# Nanobody substitutions against a Nitunavirus SRCR domain-containing protein

Target, the Nitunavirus SRCR domain-containing protein or one domain of it: MDKLKEIEIIKVAMFNYLTNQEETLRLLQESGKDASGLIEWRRDTADVYSKVCEKYWNLKWQRDEESEEDTV

Starting nanobody (VHH): QVQLQESGGGLVQAGESLRLSCAASGGTFSIAAMGWFRQAPGKEREFVASIRWFGDDTYAMDFVKGRFTISRDNSKNTLYLQMNSLKPEDTAVYYCAASSGSRLSRREEDYNYWGQGTQVTVSS

A model of the two together, with the target as the first chain:
Amino acid sequence: MDKLKEIEIIKVAMFNYLTNQEETLRLLQESGKDASGLIEWRRDTADVYSKVCEKYWNLKWQRDEESEEDTV
Amino acid sequence: QVQLQESGGGLVQAGESLRLSCAASGGTFSIAAMGWFRQAPGKEREFVASIRWFGDDTYAMDFVKGRFTISRDNSKNTLYLQMNSLKPEDTAVYYCAASSGSRLSRREEDYNYWGQGTQVTVSS
Repeated sequence: MDKLKEIEIIKVAMFNYLTNQEETLRLLQESGKDASGLIEWRRDTADVYSKVCEKYWNLKWQRDEESEEDTV
Repeated sequence: QVQLQESGGGLVQAGESLRLSCAASGGTFSIAAMGWFRQAPGKEREFVASIRWFGDDTYAMDFVKGRFTISRDNSKNTLYLQMNSLKPEDTAVYYCAASSGSRLSRREEDYNYWGQGTQVTVSS
């Protein structure tokens, strides 16, 4: 499996994880339960997601340029 | 492919508020940051504010600080711009934009996906 595909799989998994956490966080806050631990964990997870996205973006730019040159 | 659709524009009086929405669909897992731009009649499109799609980091121009607040709801794939204390000079078409990179940028070329825009008109 090439590196761009591996990073894409990780990125998609984290996207889905973070999206589901948003709903969990909303439910905790609406019920008046303490959400402070989840808020902090989510903040750290979002920072990791940002790093994965930058790696994906850099590799995709590099892949697209190589593919365009090969086509021309 | 990510598609962006803005809504919430309209005609308001100076000093009033509006909330813009931007619904994202298709391939939304590609989004790492989103932002708002605006284009006034006869002027170039200008950056307003941006936010990381996950996390709390934001970047906004000085001319809107204190009046405009960018936010998002990840579970609804929606970006918001709360515009308070509107002035006639805020009259513009407002565009939603998204980037697959996580950097908060004011440059148009760093945004991969764009909406069609929503008109905001502020009368005195």

The site is helical, with hydrophobic residues such as target Phe15, Leu18 and Tyr49 alongside charged ones such as Lys11 and Glu54. All three complementarity-determining regions (CDRs) of the binder reach it. Residues are numbered sequentially along each chain, not by an antibody scheme.

All structures and outcomes here come from computation, and none from an assay. Each mutant is made from, and compared with, the baseline, meaning the best design so far.

## The loops around target Phe15 and Trp57

The first mutant has threonine in place of Ser100, a CDR3 residue that grazes target Cys53 and Trp57. The complex is predicted to form about as readily as before. Threonine comes near more of the target, including Tyr56 and Trp61, but apparently too lightly to matter.

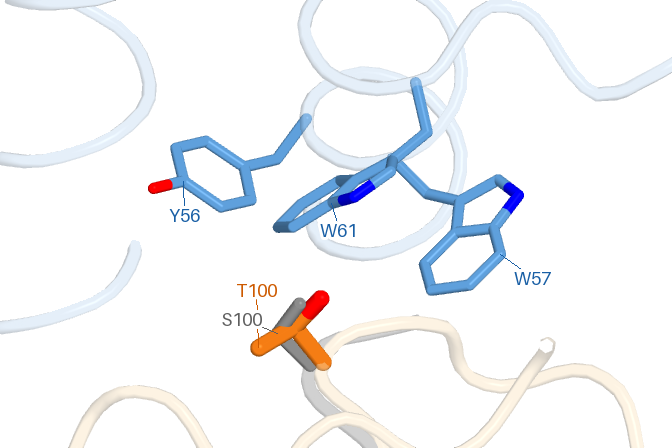
Threonine in place of Ser100 near target Tyr56, Trp57 and Trp61, with the old binder laid onto the new pose (old side chain gray, new one orange, target residues blue). Throughout, dashed lines are the polar contacts of just the one model drawn; a bond that most other predictions lack is treated as absent in the text.

In CDR2, leucine goes in place of Phe54, which rests against target Phe15, Leu18 and Tyr49. The target is expected to be bound less well than by the baseline. The model cannot place this mutant reliably; leucine may be too small to replace the ring in this hydrophobic patch.

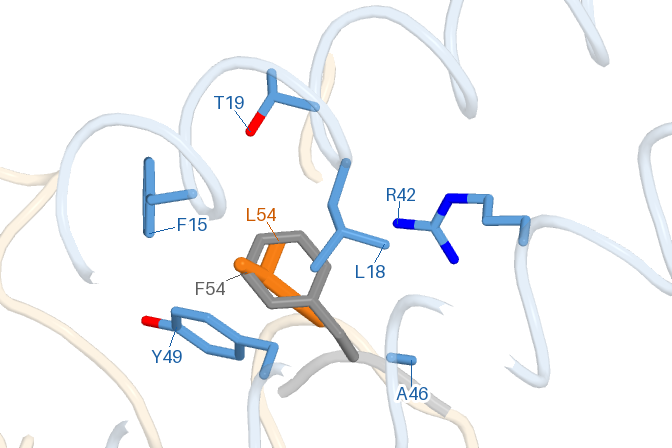
Leucine in place of Phe54, with target Phe15, Leu18 and Tyr49.

Leucine in place of Phe29 alters a CDR1 residue that lies against target Val12 and Phe15 and hydrogen-bonds to Lys11 through its backbone. The mutant performs on par with the baseline in the model. Leucine keeps only Phe15, but binder Ser30 now meets target Lys11 and Val12, which may compensate.

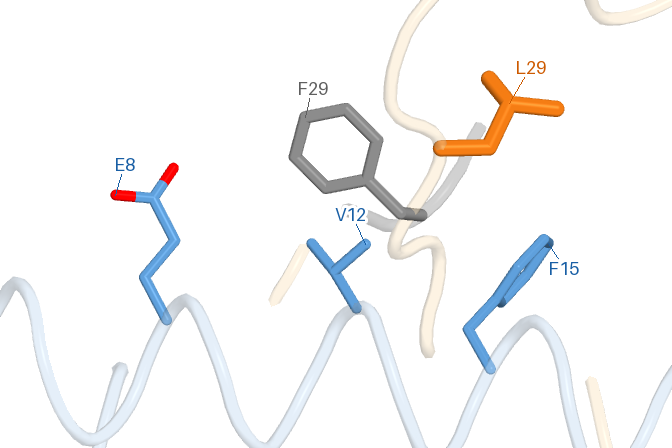
Leucine in place of Phe29, with target Glu8, Val12 and Phe15.

Glycine in place of Ser100 removes the side chain that skims target Cys53 and Trp57. The modelled interface is plausibly as stable as before. Glycine's contacts are also faint, suggesting that serine contributes little at this stage.

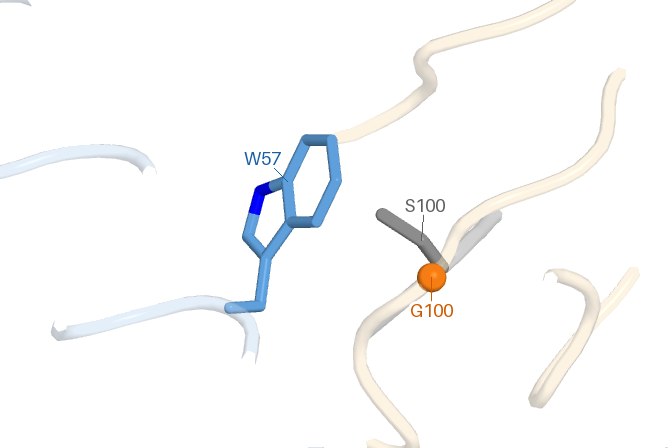
Glycine in place of Ser100, with target Trp57.

Tryptophan in place of Phe29 enlarges the ring beside target Lys11, Val12 and Phe15. Predicted affinity improves, and this mutant becomes the baseline. Tryptophan keeps the backbone hydrogen bond and spreads across target Glu8, Lys11, Val12, Phe15 and Tyr56. Its broader ring probably covers surface that phenylalanine and leucine leave exposed.

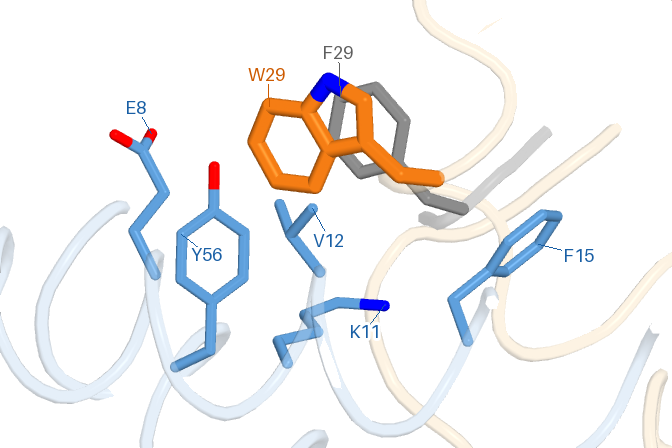
Tryptophan in place of Phe29, with target Glu8, Lys11, Val12, Phe15 and Tyr56.

Valine in place of Phe54 shortens the side chain facing target Phe15, Leu18 and Tyr49. The complex is predicted to form less readily. Valine retains Leu18 and Tyr49, but both it and binder Trp53 lose target Phe15, and CDR1 loses backbone hydrogen bonds. As with leucine, hydrophobicity without the ring seems insufficient.

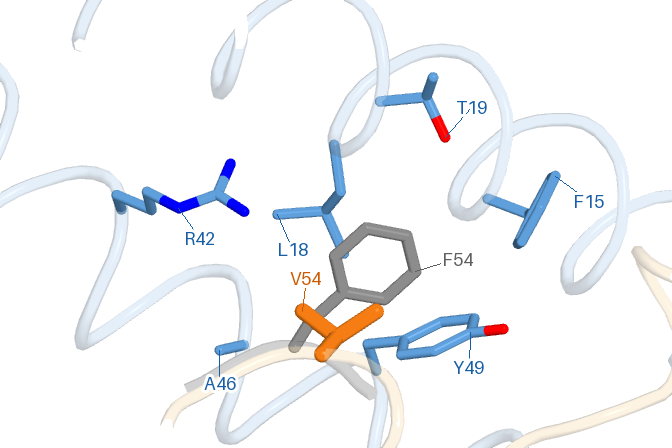
Valine in place of Phe54, with target Phe15, Leu18 and Tyr49.

## CDR2 and CDR3 at the margins of the site

The next mutant has valine in place of Tyr59, tyrosine in place of Arg103 and glutamate in place of Leu104. Only Arg103 has steady contacts, including a salt bridge with target Glu54. The target is expected to be bound far less well. No dependable pose emerges. Removing a positive charge and adding a negative one near Glu54 could be responsible, but the substitutions cannot be separated.

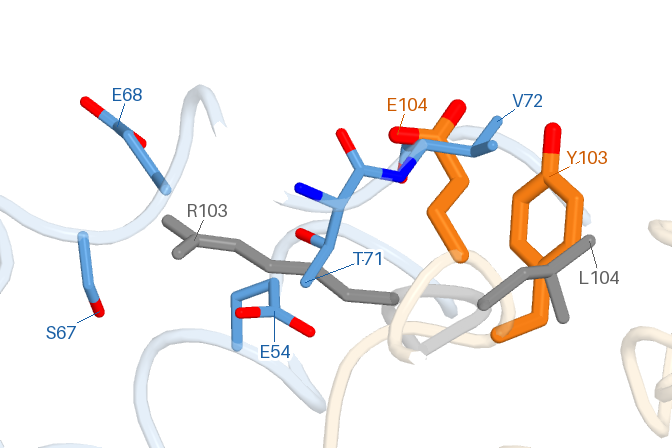
Tyrosine in place of Arg103 and glutamate in place of Leu104, laid onto the baseline pose near target Glu54, Glu68 and Val72.

Asparagine in place of Leu104 changes only that residue, which has no lasting contact with the target. The mutant performs worse than the baseline in the model. Its pose is uncertain, and the contacts offer no explanation.

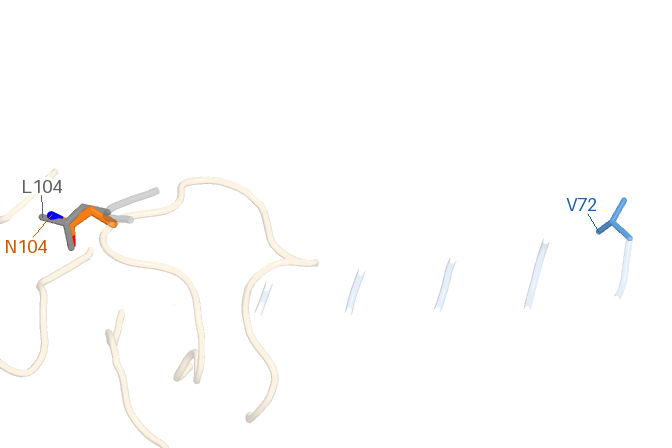
Asparagine in place of Leu104, with target Val72.

Another mutant combines valine in place of Gly55, lysine in place of Ser105 and valine in place of Arg107. Gly55 brushes target Ala46, while the others have no steady partners. The modelled interface is plausibly less stable. Val55 grazes target Arg43 and Ala46, the binder shifts, and its Trp29 leaves target Glu8, Lys11 and Tyr56. That shift may explain the loss, though no single substitution can be blamed.

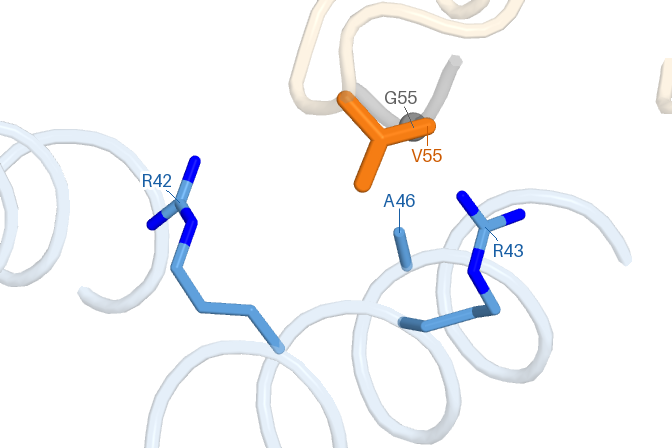
Valine in place of Gly55, with target Arg42, Arg43 and Ala46.

Glycine in place of Asp110 removes a CDR3 charge in marginal contact with target Trp57. Predicted affinity is essentially unchanged. Glycine is just as peripheral, so the carboxylate appears dispensable.

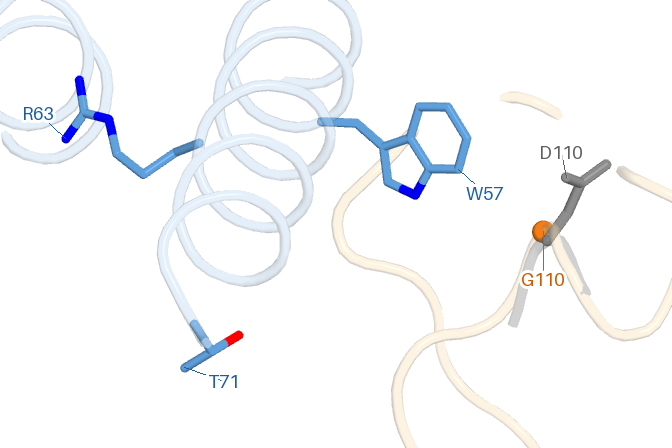
Glycine in place of Asp110, with target Trp57, Arg63 and Thr71.

## The helical face bearing target Tyr49 and Glu54

Serine in place of Gly101 adds a side chain where CDR3 skims target Cys53, Glu54 and Trp57. The complex is predicted to form more readily, and the substitution is carried forward. Serine hydrogen-bonds to Glu54 and sits against Trp57, although binder residues 102 and 103 each give up a hydrogen bond to Glu54. A small hydroxyl side chain seems to suit the space between acid and ring.

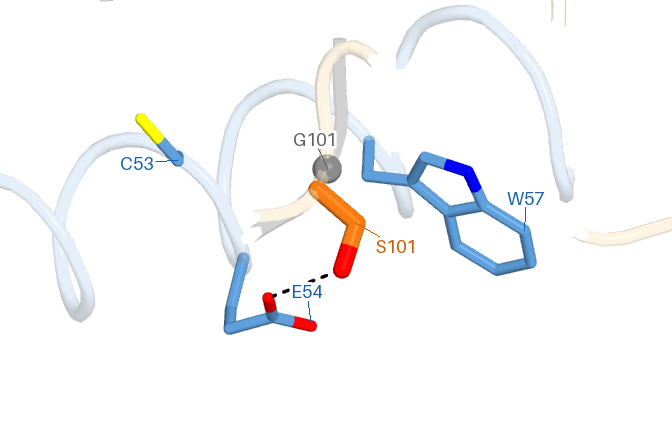
Serine in place of Gly101, with target Cys53, Glu54 and Trp57.

Aspartate in place of Phe54 comes with lysine in place of Ser99 and leucine in place of Asp110. Phe54 now contacts target Phe15, Leu18, Glu22 and Tyr49; the other two only graze Trp57. The target is expected to be bound far less well. The model finds no reliable arrangement. A charge in the hydrophobic patch is a likely cause, given the earlier Phe54 mutants, but it is not tested alone.

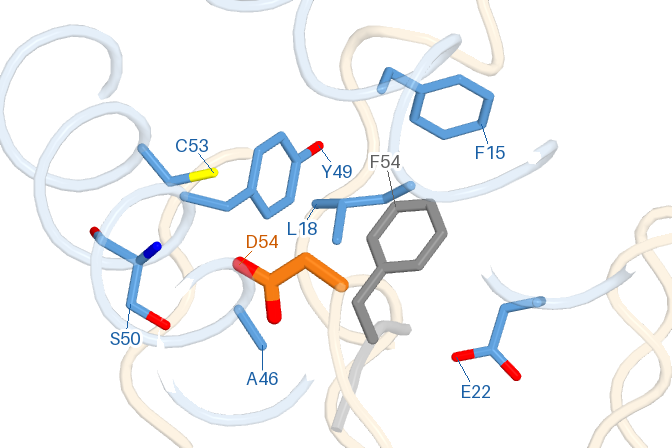
Aspartate in place of Phe54, laid onto the baseline pose beside target Phe15, Leu18, Glu22 and Tyr49.

The following mutant has tyrosine in place of Ser30, threonine in place of Ser102 and glutamate in place of Asp110. Ser30 hydrogen-bonds to target Lys11 through its backbone, Ser102 bonds to Ser50 and Glu54, and Asp110 brushes Trp57. The mutant outperforms the baseline in the model, and all three substitutions are kept. Tyr30 hydrogen-bonds to target Glu8 and leans on Tyr56, while binder Trp29 loses both residues and its packing against Lys11. Thr102 keeps the Ser50 bond and adds contact with target Tyr49 and Cys53, plausibly through its methyl group. Glu110 remains peripheral. The gain cannot be assigned to any one substitution.

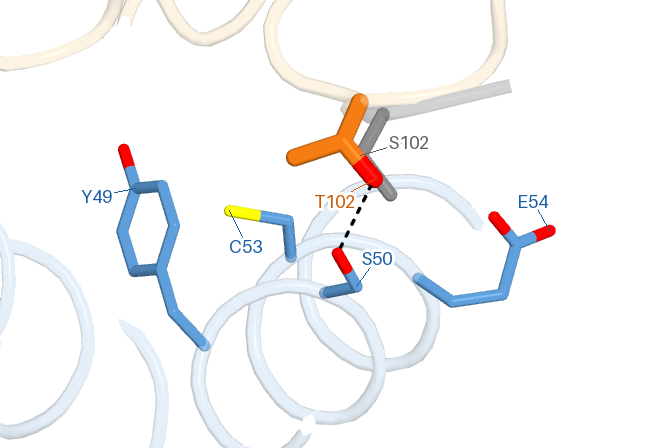
Threonine in place of Ser102, with target Tyr49, Ser50, Cys53 and Glu54.

Arginine in place of Gly55 puts a long, charged side chain where the binder lightly meets target Glu22 and Arg42. The modelled interface is plausibly much less stable. Arginine lies against target Ala46 and forms a salt bridge with Asp47, but binder Phe54 loses target Thr19 and other contacts rearrange. This part of CDR2 may need glycine's small size or flexibility.

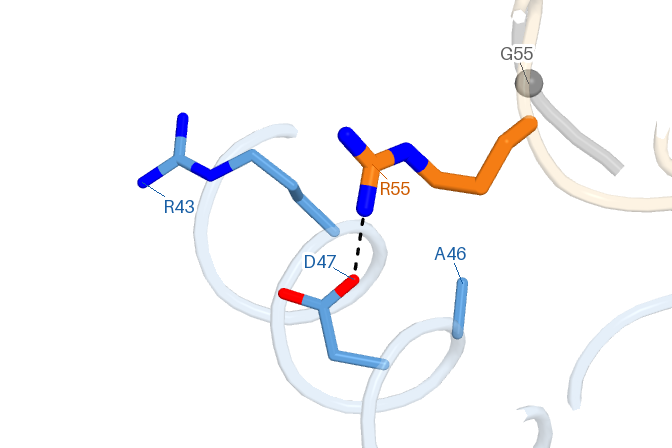
Arginine in place of Gly55, with target Arg43, Ala46 and Asp47.

## The loops around target Tyr56 and Trp61

Glutamate in place of Tyr30 replaces a residue that contacts target Glu8 and Tyr56 and bonds to Lys11 through its backbone. Predicted affinity improves, giving a new baseline. Glutamate keeps the backbone bond and hydrogen-bonds to Tyr56, while binder Trp29 regains target Glu8, Lys11 and Tyr56. The slimmer side chain probably secures Tyr56 without competing with the tryptophan.

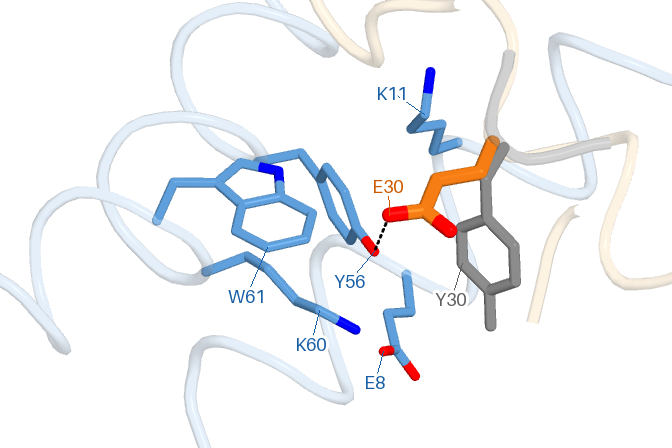
Glutamate in place of Tyr30, with target Glu8, Lys11, Tyr56 and Lys60.

Asparagine goes in place of Ser100, which by now touches target Tyr56 and hydrogen-bonds to Trp61. The complex is predicted to form less readily. Asparagine keeps Tyr56 but loses the hydrogen bond, and binder Tyr113 also leaves target Trp61. A position that tolerated threonine and glycine in the starting design seems more selective once serine has a partner.

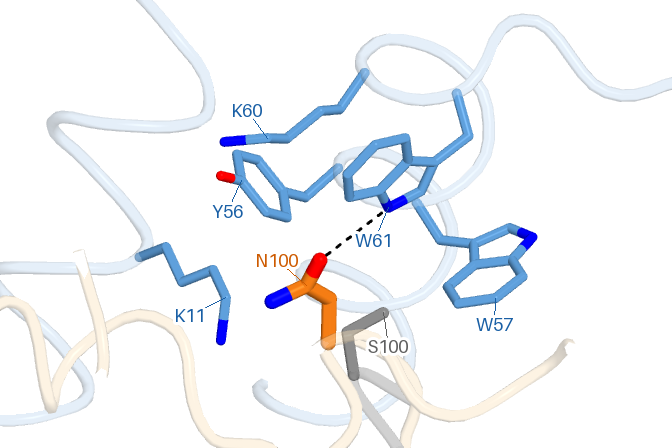
Asparagine in place of Ser100, with target Tyr56, Trp57 and Trp61.

Aspartate in place of Glu110 restores the original residue at a position that skirts target Trp57. The target is expected to be bound about equally well, and the baseline keeps glutamate. The contact stays faint, so position 110 probably contributed little to the earlier combined gain.

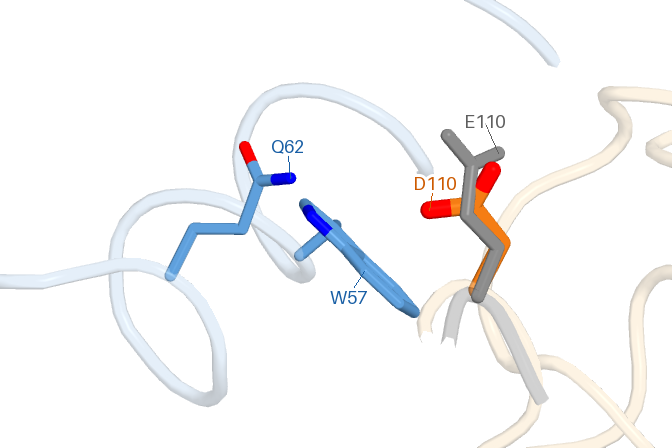
Aspartate in place of Glu110, with target Trp57 and Gln62.

Proline in place of Arg103 removes the side chain that lies along target Glu54 and forms a salt bridge with it. The mutant performs far worse than the baseline in the model. Proline makes no steady contact, and binder Ser100 and Ser101 lose their hydrogen bonds to target Trp61 and Glu54. Both the missing charge and a constrained backbone may contribute.

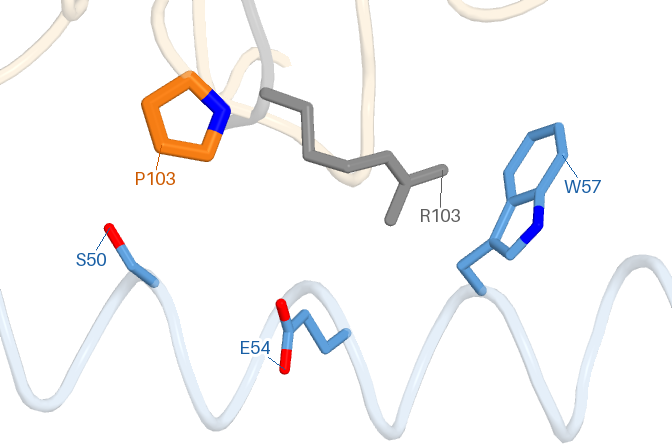
Proline in place of Arg103, with target Ser50, Glu54 and Trp57.

Serine in place of Glu30 is combined with aspartate in place of both Glu110 and Asn112. Glu30 bonds to target Lys11 and Tyr56, Glu110 grazes Trp57, and Asn112 rests against Trp57 and Trp61. The modelled interface is plausibly much less stable. Ser30 loses Tyr56, Asp112 trades both tryptophans for a salt bridge with target Lys60, and binder Ser100 and Tyr113 lose target Trp61. Since aspartate at 110 is neutral alone, position 30, position 112 or both are the likely cause.

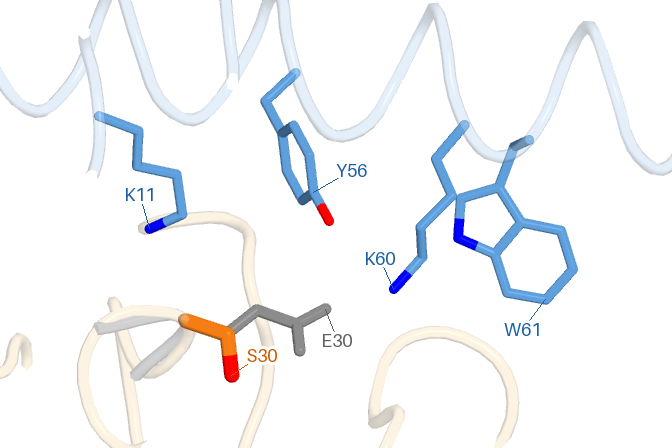
Serine in place of Glu30, with target Lys11, Tyr56, Lys60 and Trp61.

## The interface as a whole

The best design carries Trp29, Glu30, Ser101, Thr102 and Glu110. It is predicted to bind far better than the starting nanobody, and its interface is modelled with confidence.

Final sequence: QVQLQESGGGLVQAGESLRLSCAASGGTWEIAAMGWFRQAPGKEREFVASIRWFGDDTYAMDFVKGRFTISRDNSKNTLYLQMNSLKPEDTAVYYCAASSSTRLSRREEEYNYWGQGTQVTVSS

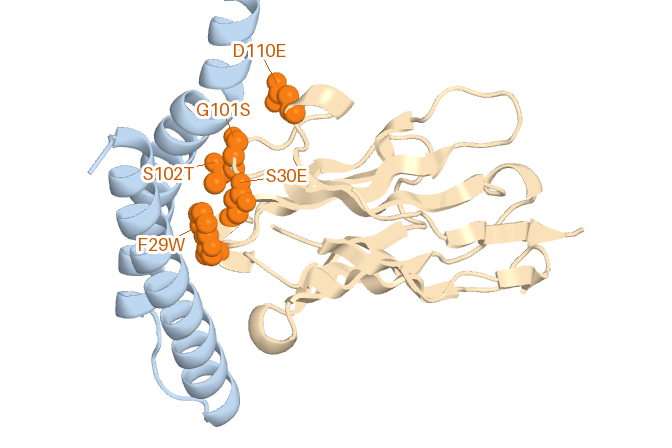
The final complex, with the target pale blue, the binder pale orange and side chains that differ from the start as orange spheres.

The predictions favor large aromatic side chains on either side of target Phe15: tryptophan at binder position 29, reaching from target Glu8 to Tyr56, and phenylalanine at 54, against target Leu18 and Tyr49. At position 30 they favor glutamate, which hydrogen-bonds to target Tyr56 and leaves room for the tryptophan.

In CDR3, they favor small hydroxyl side chains at 100 to 102, bonding to target Trp61, Glu54 and Ser50 respectively, followed by Arg103 paired with target Glu54. Binder Asn112 and Tyr113 cover target Trp61, while position 110 tolerates glycine or either acid.

The predictions disfavor smaller side chains at 54, bulk at 55, asparagine at 100 or 104, and proline at 103. On this target, a new salt bridge at the rim appears to be a poor trade when it disturbs contacts with the aromatic residues.